# Designing a minibinder against Pal

The target is the bacterial peptidoglycan-associated lipoprotein Pal.

Target sequence: MVYFAYDKSIITTAFGEVIQKNYEWITENPDVQIQLEGHCDERGTNEYNLALGERRAKAVFDYLISLGASPSQFSLVSFGEERPADQGSNEVAWRKNRRVEFTRL

Starting binder, 68 residues: SREEIKKLKKDVLKILKSLMKEIMENGSLAEETDDKEEAKKYYSRAEELMDIFSAFAELYFKLYEMLQ

Structure prediction before any mutation:
Amino acid sequence: MVYFAYDKSIITTAFGEVIQKNYEWITENPDVQIQLEGHCDERGTNEYNLALGERRAKAVFDYLISLGASPSQFSLVSFGEERPADQGSNEVAWRKNRRVEFTRL
Amino acid sequence: SREEIKKLKKDVLKILKSLMKEIMENGSLAEETDDKEEAKKYYSRAEELMDIFSAFAELYFKLYEMLQ
């Protein structure tokens, strides 16, 4: 999973290694379809968080493309705040929710 | 020709790699700086670069499809 700061969708060098490791597996498995799922914590409107999740998924996708990944292997989706990894209303939970997941289809 | 398309795709990918490096550098600087105005400048630069990235990525996708 790739994690994000509050209200941000920018990939930093700190998460580049996570994406690179997933890229290596993805190139070894070219017939696998991958869904990039954007997620947010609960703060903000549903509409705002749907858009933020889209930007997060796109940021991870863009990094994968820059590594040479095949565009046809990926689908991008945003769940906004609707699929929390942790349902708590605190910073520990919110940090877990601000993420992009790699899901096999 | 197919060889010209392959060469252009390779060249566009190099541009995408360079743009992504700059995006991530600006993102990291924005996260590291304490000055709110400097952080805004780094975030704005990263966003500009992401727009440029998207334009070249669209070309890359077209070339990718042509080789399929």
């Amino acid at each position: 999973m790739v994690y994000f700061a509050y209200d941000k969708s920018i990939i930093t060098t700190a998460f580049g290694e996570v994406i690179q490791k997933n890229y290596e597996w993805i190139t070894e498995n070219p017939d696998v379809q991958i869904q990039l799922e954007g997620h947010c914590d609960e703060r903000g409107t549903n509409e705002y968080n749907l858009a933020l999740g889209e930007r997060r998924a796109k940021a991870v996708f863009d990094y994968l493309i820059s590594l040479g990944a095949s565009p046809s292997q990926f689908s991008l989706v945003s769940f906004g705040e609707e699929r929390p990894a942790d349902q708590g209303s605190n910073e520990v939970a919110w940090r877990k929710n601000r993420r992009v997941e790699f899901t096999r289809l | 020709s197919r060889e010209e398309i392959k060469k252009l795709k390779k060249d566009v990918l190099k541009i995408l790699k360079s743009l992504m490096k700059e995006i991530m550098e600006n993102g990291s600087l924005a996260e590291e700086t304490d000055d709110k105005e400097e952080a805004k400048k780094y975030y704005s630069r990263a966003e500009e670069l992401m727009d440029i990235f998207s334009a070249f990525a669209e070309l890359y996708f077209k070339l990718y499809e042509m080789l399929q």

All structures and binding effects here are computer predictions, not measurements.

## 1. Y43P

Would Y43P make the modelled binding worse or better? Far worse. In the parent, meaning the best design so far, binder Tyr43 rests against target loop residues Lys8 and Ile10. Proline hardly reaches either and may also distort the binder's second helix.

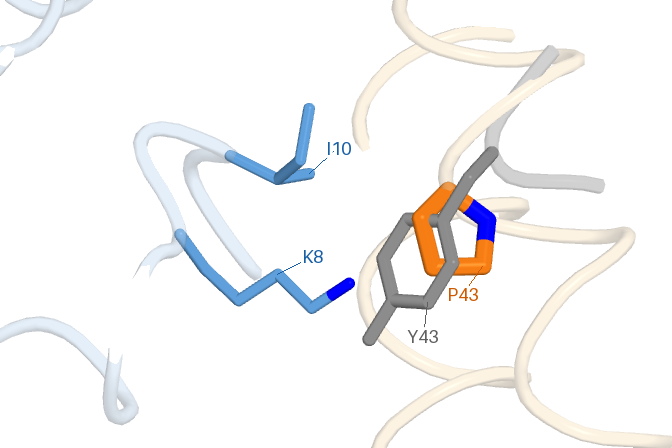
Y43P beside target Lys8 and Ile10, with the old side chain gray, the new one orange and target residues blue. In every panel, a dashed line is a polar contact in that particular model; only those that persist from model to model count as bonds in the text.

## 2. K17V + I23E

Does K17V + I23E leave predicted binding intact? No, it badly impairs it. In the parent's first helix, Lys17 hydrogen-bonds to the backbone of target Ser66, and Ile23 grazes target Ile10. Valine's side chain cannot make that bond, and glutamate brings charge near a hydrophobic residue. Either could matter, but the mutant cannot be placed reliably.

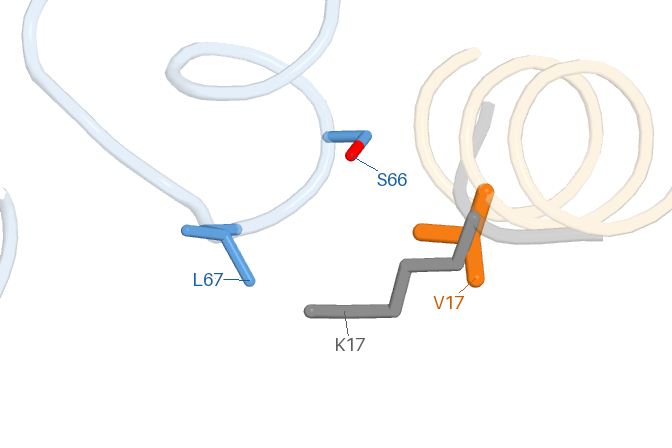
K17V with target Ser66 and Leu67.

## 3. G27L

Is G27L predicted to help or hurt? It hurts greatly. Binder Gly27 lies just within reach of target Ile10 and Thr12. Leucine may be too bulky there, though the mutant's position is too uncertain to confirm a clash.

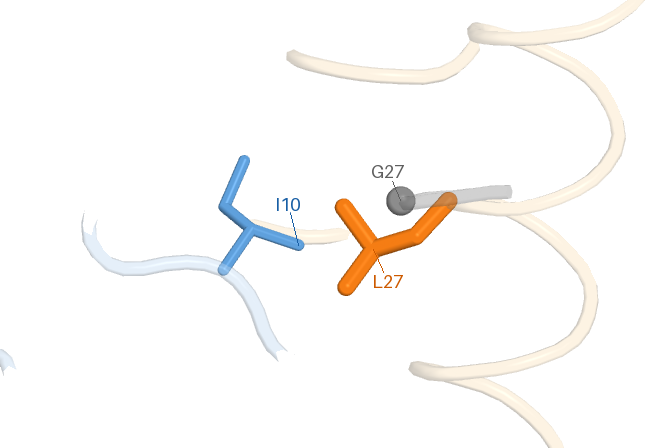
G27L with target Ile10.

## 4. F53N + Y64V

Should F53N + Y64V bind tighter, looser or the same? Looser, by prediction. Binder Phe53 covers target Asp62 and Ser66, whereas asparagine offers a hydrogen bond to Asp62. Valine loses binder Tyr64's hydrogen bond to target Ser70 and most of its contact with Pro71. The new bond apparently cannot offset the loss of both rings.

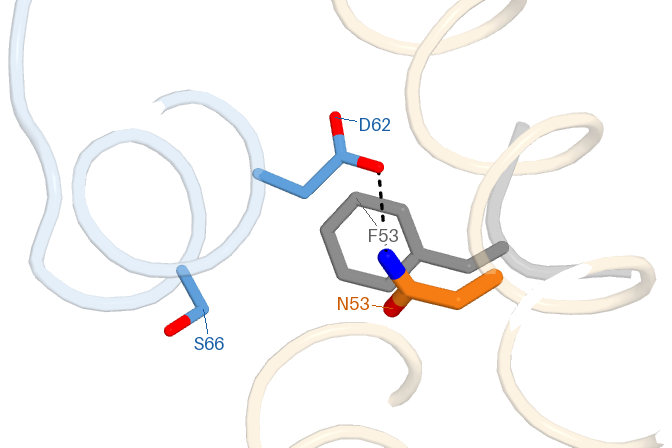
F53N with target Asp62 and Ser66.

## 5. K17R + S28D

Is K17R + S28D one to keep or cut? Keep: predicted binding improves, and this becomes the parent. Like the residues they replace, binder Arg17 hydrogen-bonds to the backbone of target Ser66, and Asp28 to the backbone and side chain of target Thr13. A carboxylate may be a stronger acceptor than serine's hydroxyl, but the unchanged contacts neither explain the gain nor assign credit.

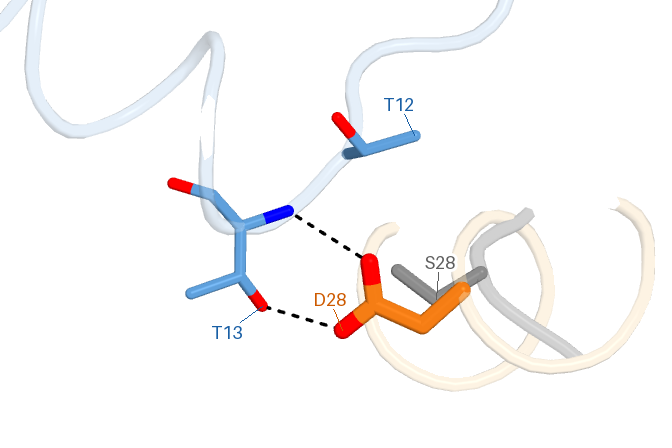
S28D with target Thr12 and Thr13.

## 6. D28E + F61M

Would D28E + F61M make the binder worse or better? Worse, in the model. Binder Glu28 retains the bonds to target Thr13. Methionine keeps binder Phe61's contacts with the target's own Phe61 and Pro71 but loses Ile65, and binder Met24 leaves target Thr12. Both new side chains are more flexible, which may carry a cost.

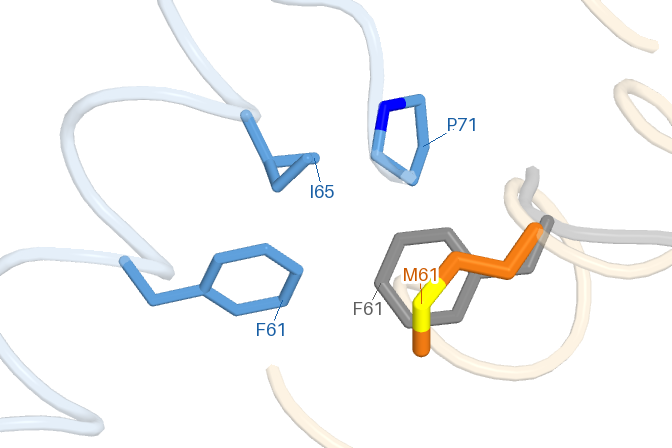
F61M with target Phe61, Ile65 and Pro71.

## 7. F53K + F61A

Does computed binding survive F53K + F61A? It suffers heavily. Binder Lys53 replaces ring contacts with hydrogen bonds to target Ser66 and the Asp62 backbone. Binder Ala61 reaches only target Pro71, abandoning Phe61 and Ile65. The lost hydrophobic cover probably outweighs these bonds and new contacts at target Ser9 and Ile10.

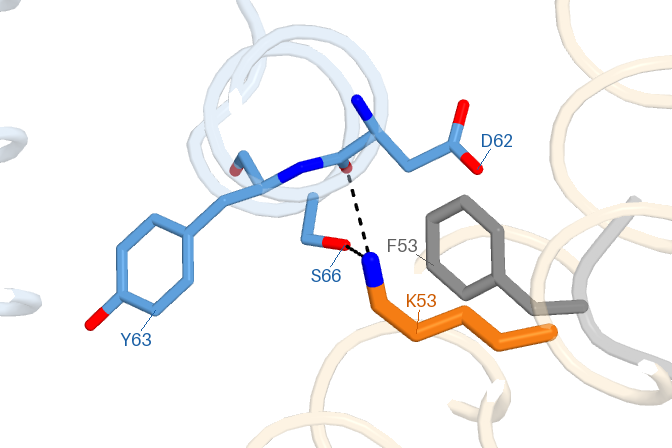
F53K with target Asp62, Tyr63 and Ser66.

## 8. M20A

Does M20A help or hurt? It helps predicted binding and is carried forward. Binder Met20 spans target Asp62, Tyr63 and Ser66, while alanine touches only Tyr63. Some contacts fade elsewhere, but binder Met50, Phe53 and Ala57 now meet target Ile10, Tyr63 and Asp62, respectively. The smaller side chain seems to let the second helix settle closer.

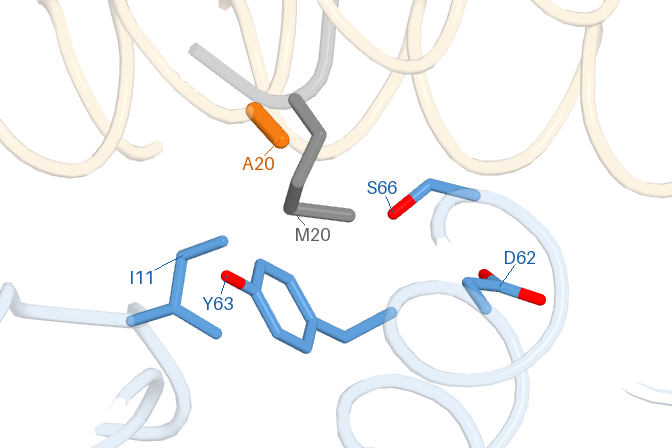
M20A with target Ile11, Asp62, Tyr63 and Ser66.

## 9. Y64W

What is the verdict on Y64W: tighter, looser or the same? About the same in the prediction, so the parent stays. Tryptophan gives up binder Tyr64's hydrogen bonds to target Ser70 and Ser72 but still lies against Pro71 and Ser72. Ring contact may matter more here than the hydroxyl.

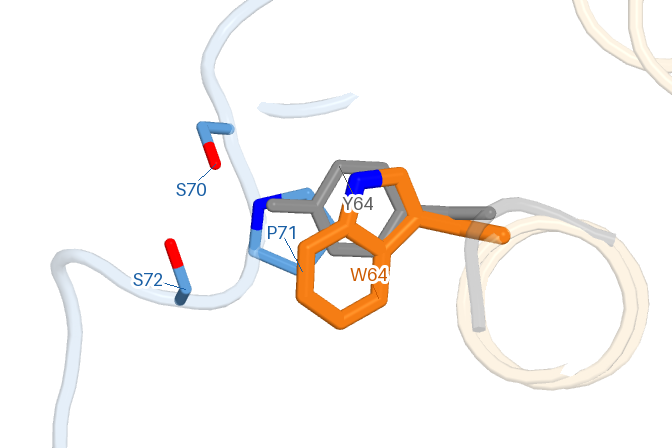
Y64W with target Ser70, Pro71 and Ser72.

## 10. L16N + Y43L

Keep or cut L16N + Y43L? Cut: modelled binding falls sharply. Asparagine loses most of binder Leu16's contact with target Ser66. Binder Leu43 only brushes target Lys8 and misses Ile10, both of which tyrosine covers. Leucine suits a helix, so reach may be the problem, though either substitution could be responsible.

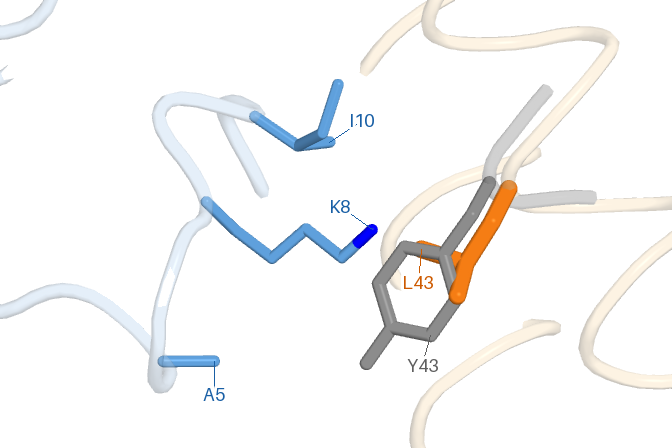
Y43L with target Ala5, Lys8 and Ile10.

## 11. A57N

Would A57N worsen or improve binding? The prediction is far worse, with no dependable bound arrangement. Binder Ala57 sits against Asp62 on the target's helix, where there is probably little room for a larger, polar side chain.

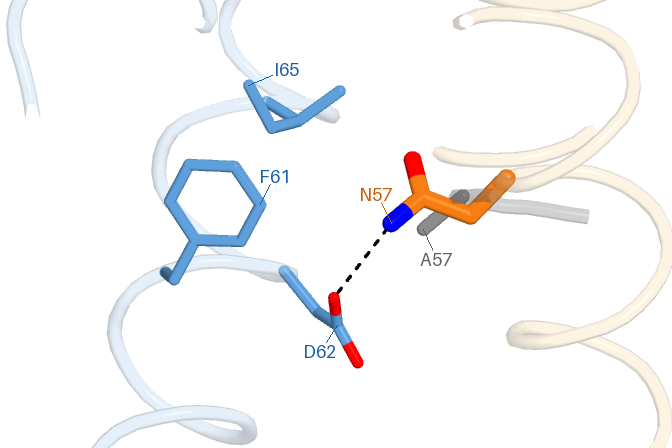
A57N with target Phe61, Asp62 and Ile65.

## 12. L13I + M24N

Is binding expected to stay intact with L13I + M24N? No, it drops steeply. Binder Ile13 touches target Ser66 just as leucine does. Binder Met24 nestles among target Ile11, Thr12 and Tyr63, while asparagine touches Thr12 and Thr13, hydrogen-bonds to Tyr63 and loses Ile11. That hydrophobic loss is a plausible cause, although isoleucine also favors helices less than leucine.

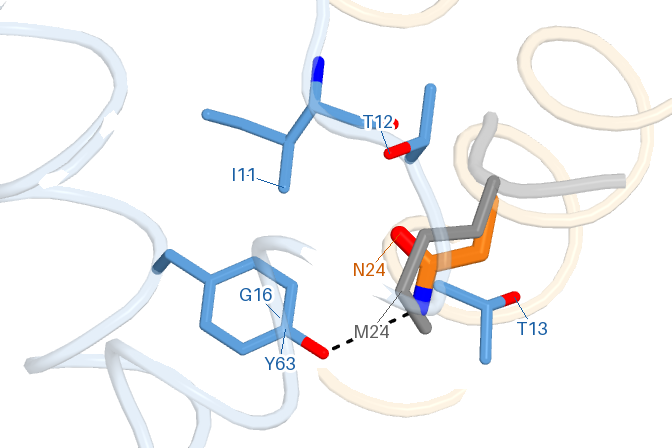
M24N with target Ile11, Thr12, Thr13, Gly16 and Tyr63.

## 13. D28T + E31I

Does D28T + E31I help or hurt? It hurts considerably in the model. Binder Thr28 keeps aspartate's hydrogen bonds to target Thr13 but fits less snugly. Binder Ile31 presses against target Thr12, which glutamate only skims. Binder Ile23 loses target Ile11, and Met50 loses Ile10 and Ala59, suggesting that the helices sit less well.

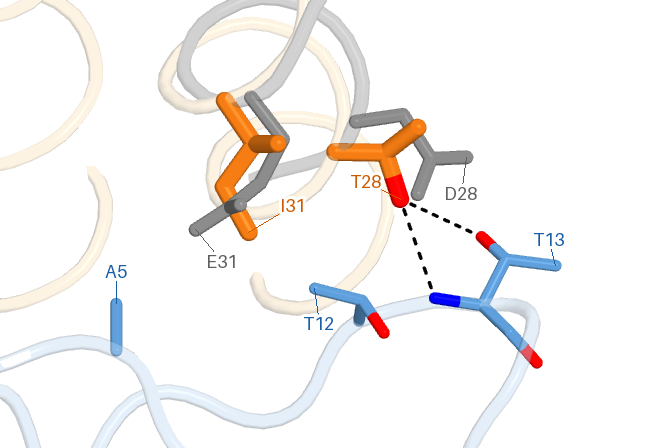
D28T + E31I with target Ala5, Thr12 and Thr13.

## 14. Y43D + M50N

Does Y43D + M50N come out tighter, looser or the same? Much looser, as computed. Binder Asp43 gains a salt bridge to target Lys8 but loses tyrosine's contact with Ile10. Binder Asn50 keeps only Ile10 of methionine's target partners, dropping Ile11 and Ala59. A charge pair seems a poor exchange for this nonpolar contact.

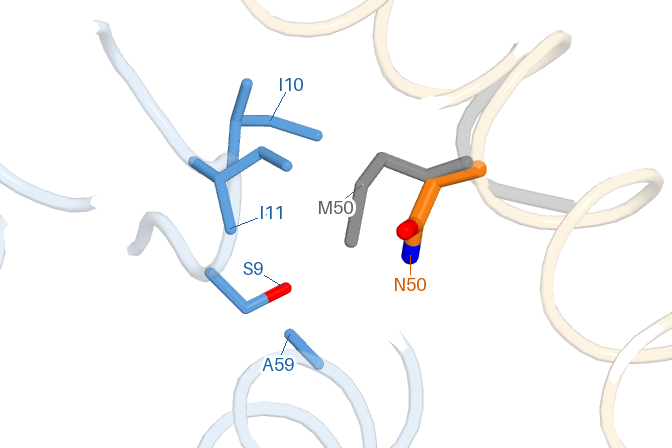
M50N with target Ser9, Ile10, Ile11 and Ala59.

## 15. F53H + F61I

What is the call on F53H + F61I, keep or cut? Keep: predicted binding improves, giving a new parent. Binder His53 loses phenylalanine's contact with target Tyr63 but stays against Asp62 and hydrogen-bonds to Ser66. Binder Ile61 preserves the contacts with target Phe61 and Pro71, and the binder's Leu16 backbone gains a bond to target Ser66. A ring that also hydrogen-bonds may suit this polar spot, though neither substitution is tested alone.

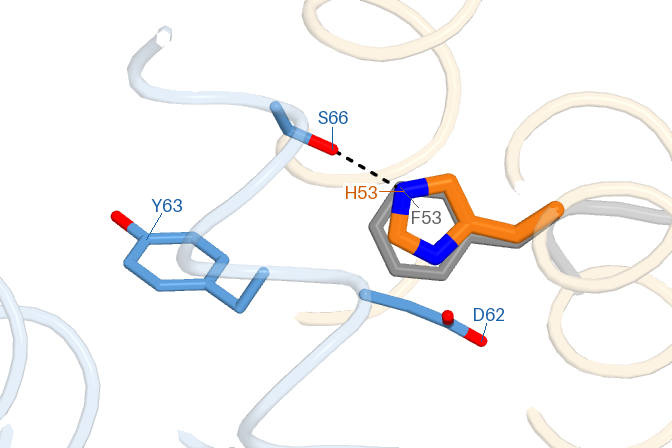
F53H with target Asp62, Tyr63 and Ser66.

## 16. D28S + H53F

Would D28S + H53F leave the binder worse or better? Worse, by prediction. Both positions revert to their starting residues. Binder Ser28 still bonds to target Thr13 but makes less contact. Binder Phe53 regains target Tyr63, while the bonds from His53 and Leu16 to target Ser66 disappear. This supports Asp28 and His53 as a pair without separating them.

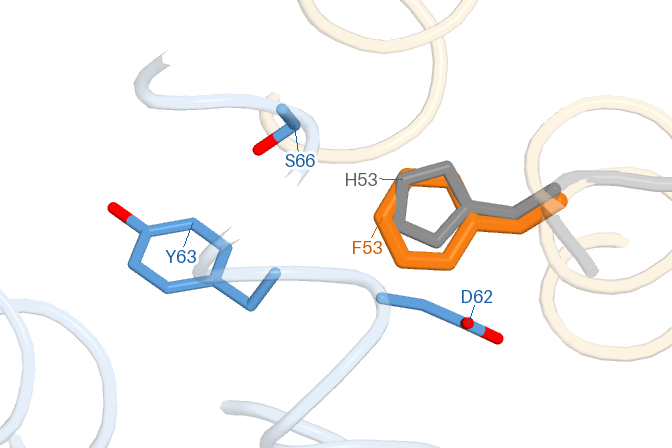
H53F with target Asp62, Tyr63 and Ser66.

## 17. A20L + E47D

Does A20L + E47D preserve predicted binding? No, it weakens it. Binder Leu20 touches target Tyr63 as alanine does, but the bond from binder Leu16 to target Ser66 is lost, perhaps through crowding. The shorter binder Asp47 loses glutamate's salt bridge to target Lys8 and most of its contact with Ile10.

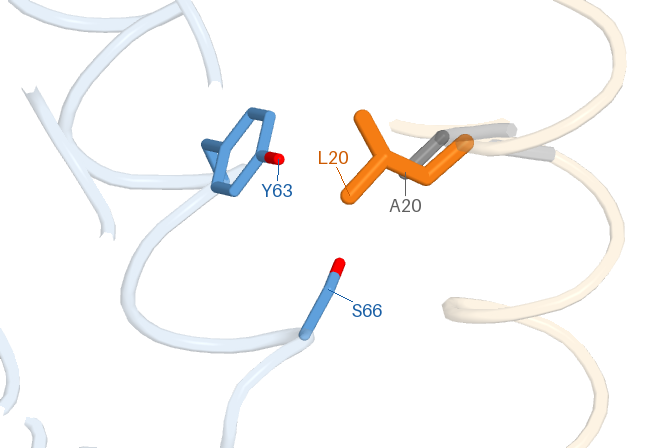
A20L with target Tyr63 and Ser66.

## What Pal wants from a binder

The best design is mutant 15, carrying K17R + M20A + S28D + F53H + F61I. Its interface is modelled with confidence, and its predicted binding is far better than the starting design's.

Final sequence: SREEIKKLKKDVLKILRSLAKEIMENGDLAEETDDKEEAKKYYSRAEELMDIHSAFAELYIKLYEMLQ

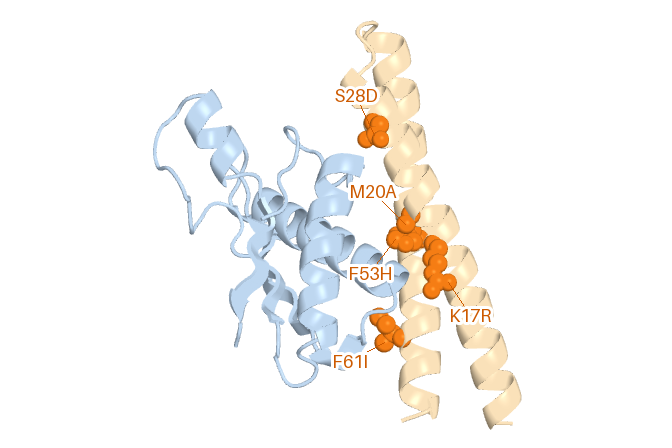
The final complex, with the target pale blue, the binder pale orange and side chains that differ from the start as orange spheres.

Around target residues Lys8 to Thr13, the predictions favor long side chains with nonpolar surface: binder Tyr43 over Lys8 and Ile10, Met50 on Ser9 and Ile10, and Met24 between Ile11 and Tyr63. Binder Glu47 supplies a salt bridge to target Lys8, and Asp28 hydrogen-bonds to target Thr13.

Along the target helix bearing Asp62, Tyr63 and Ser66, they favor small residues at binder positions 20 and 57, with His53 and Leu16 engaging target Ser66. Near target Pro71, they favor a sizeable hydrophobic residue such as isoleucine at binder position 61 and an aromatic ring at 64. Binder Arg17 is retained, but has no clear contact in the final model.

The predictions disfavor proline at binder position 43, added bulk at 27 or 57, and trading the nonpolar contacts at 24, 43 or 50 for short polar side chains, even when a hydrogen bond or salt bridge appears. Preferences drawn from paired substitutions are less certain than those tested singly.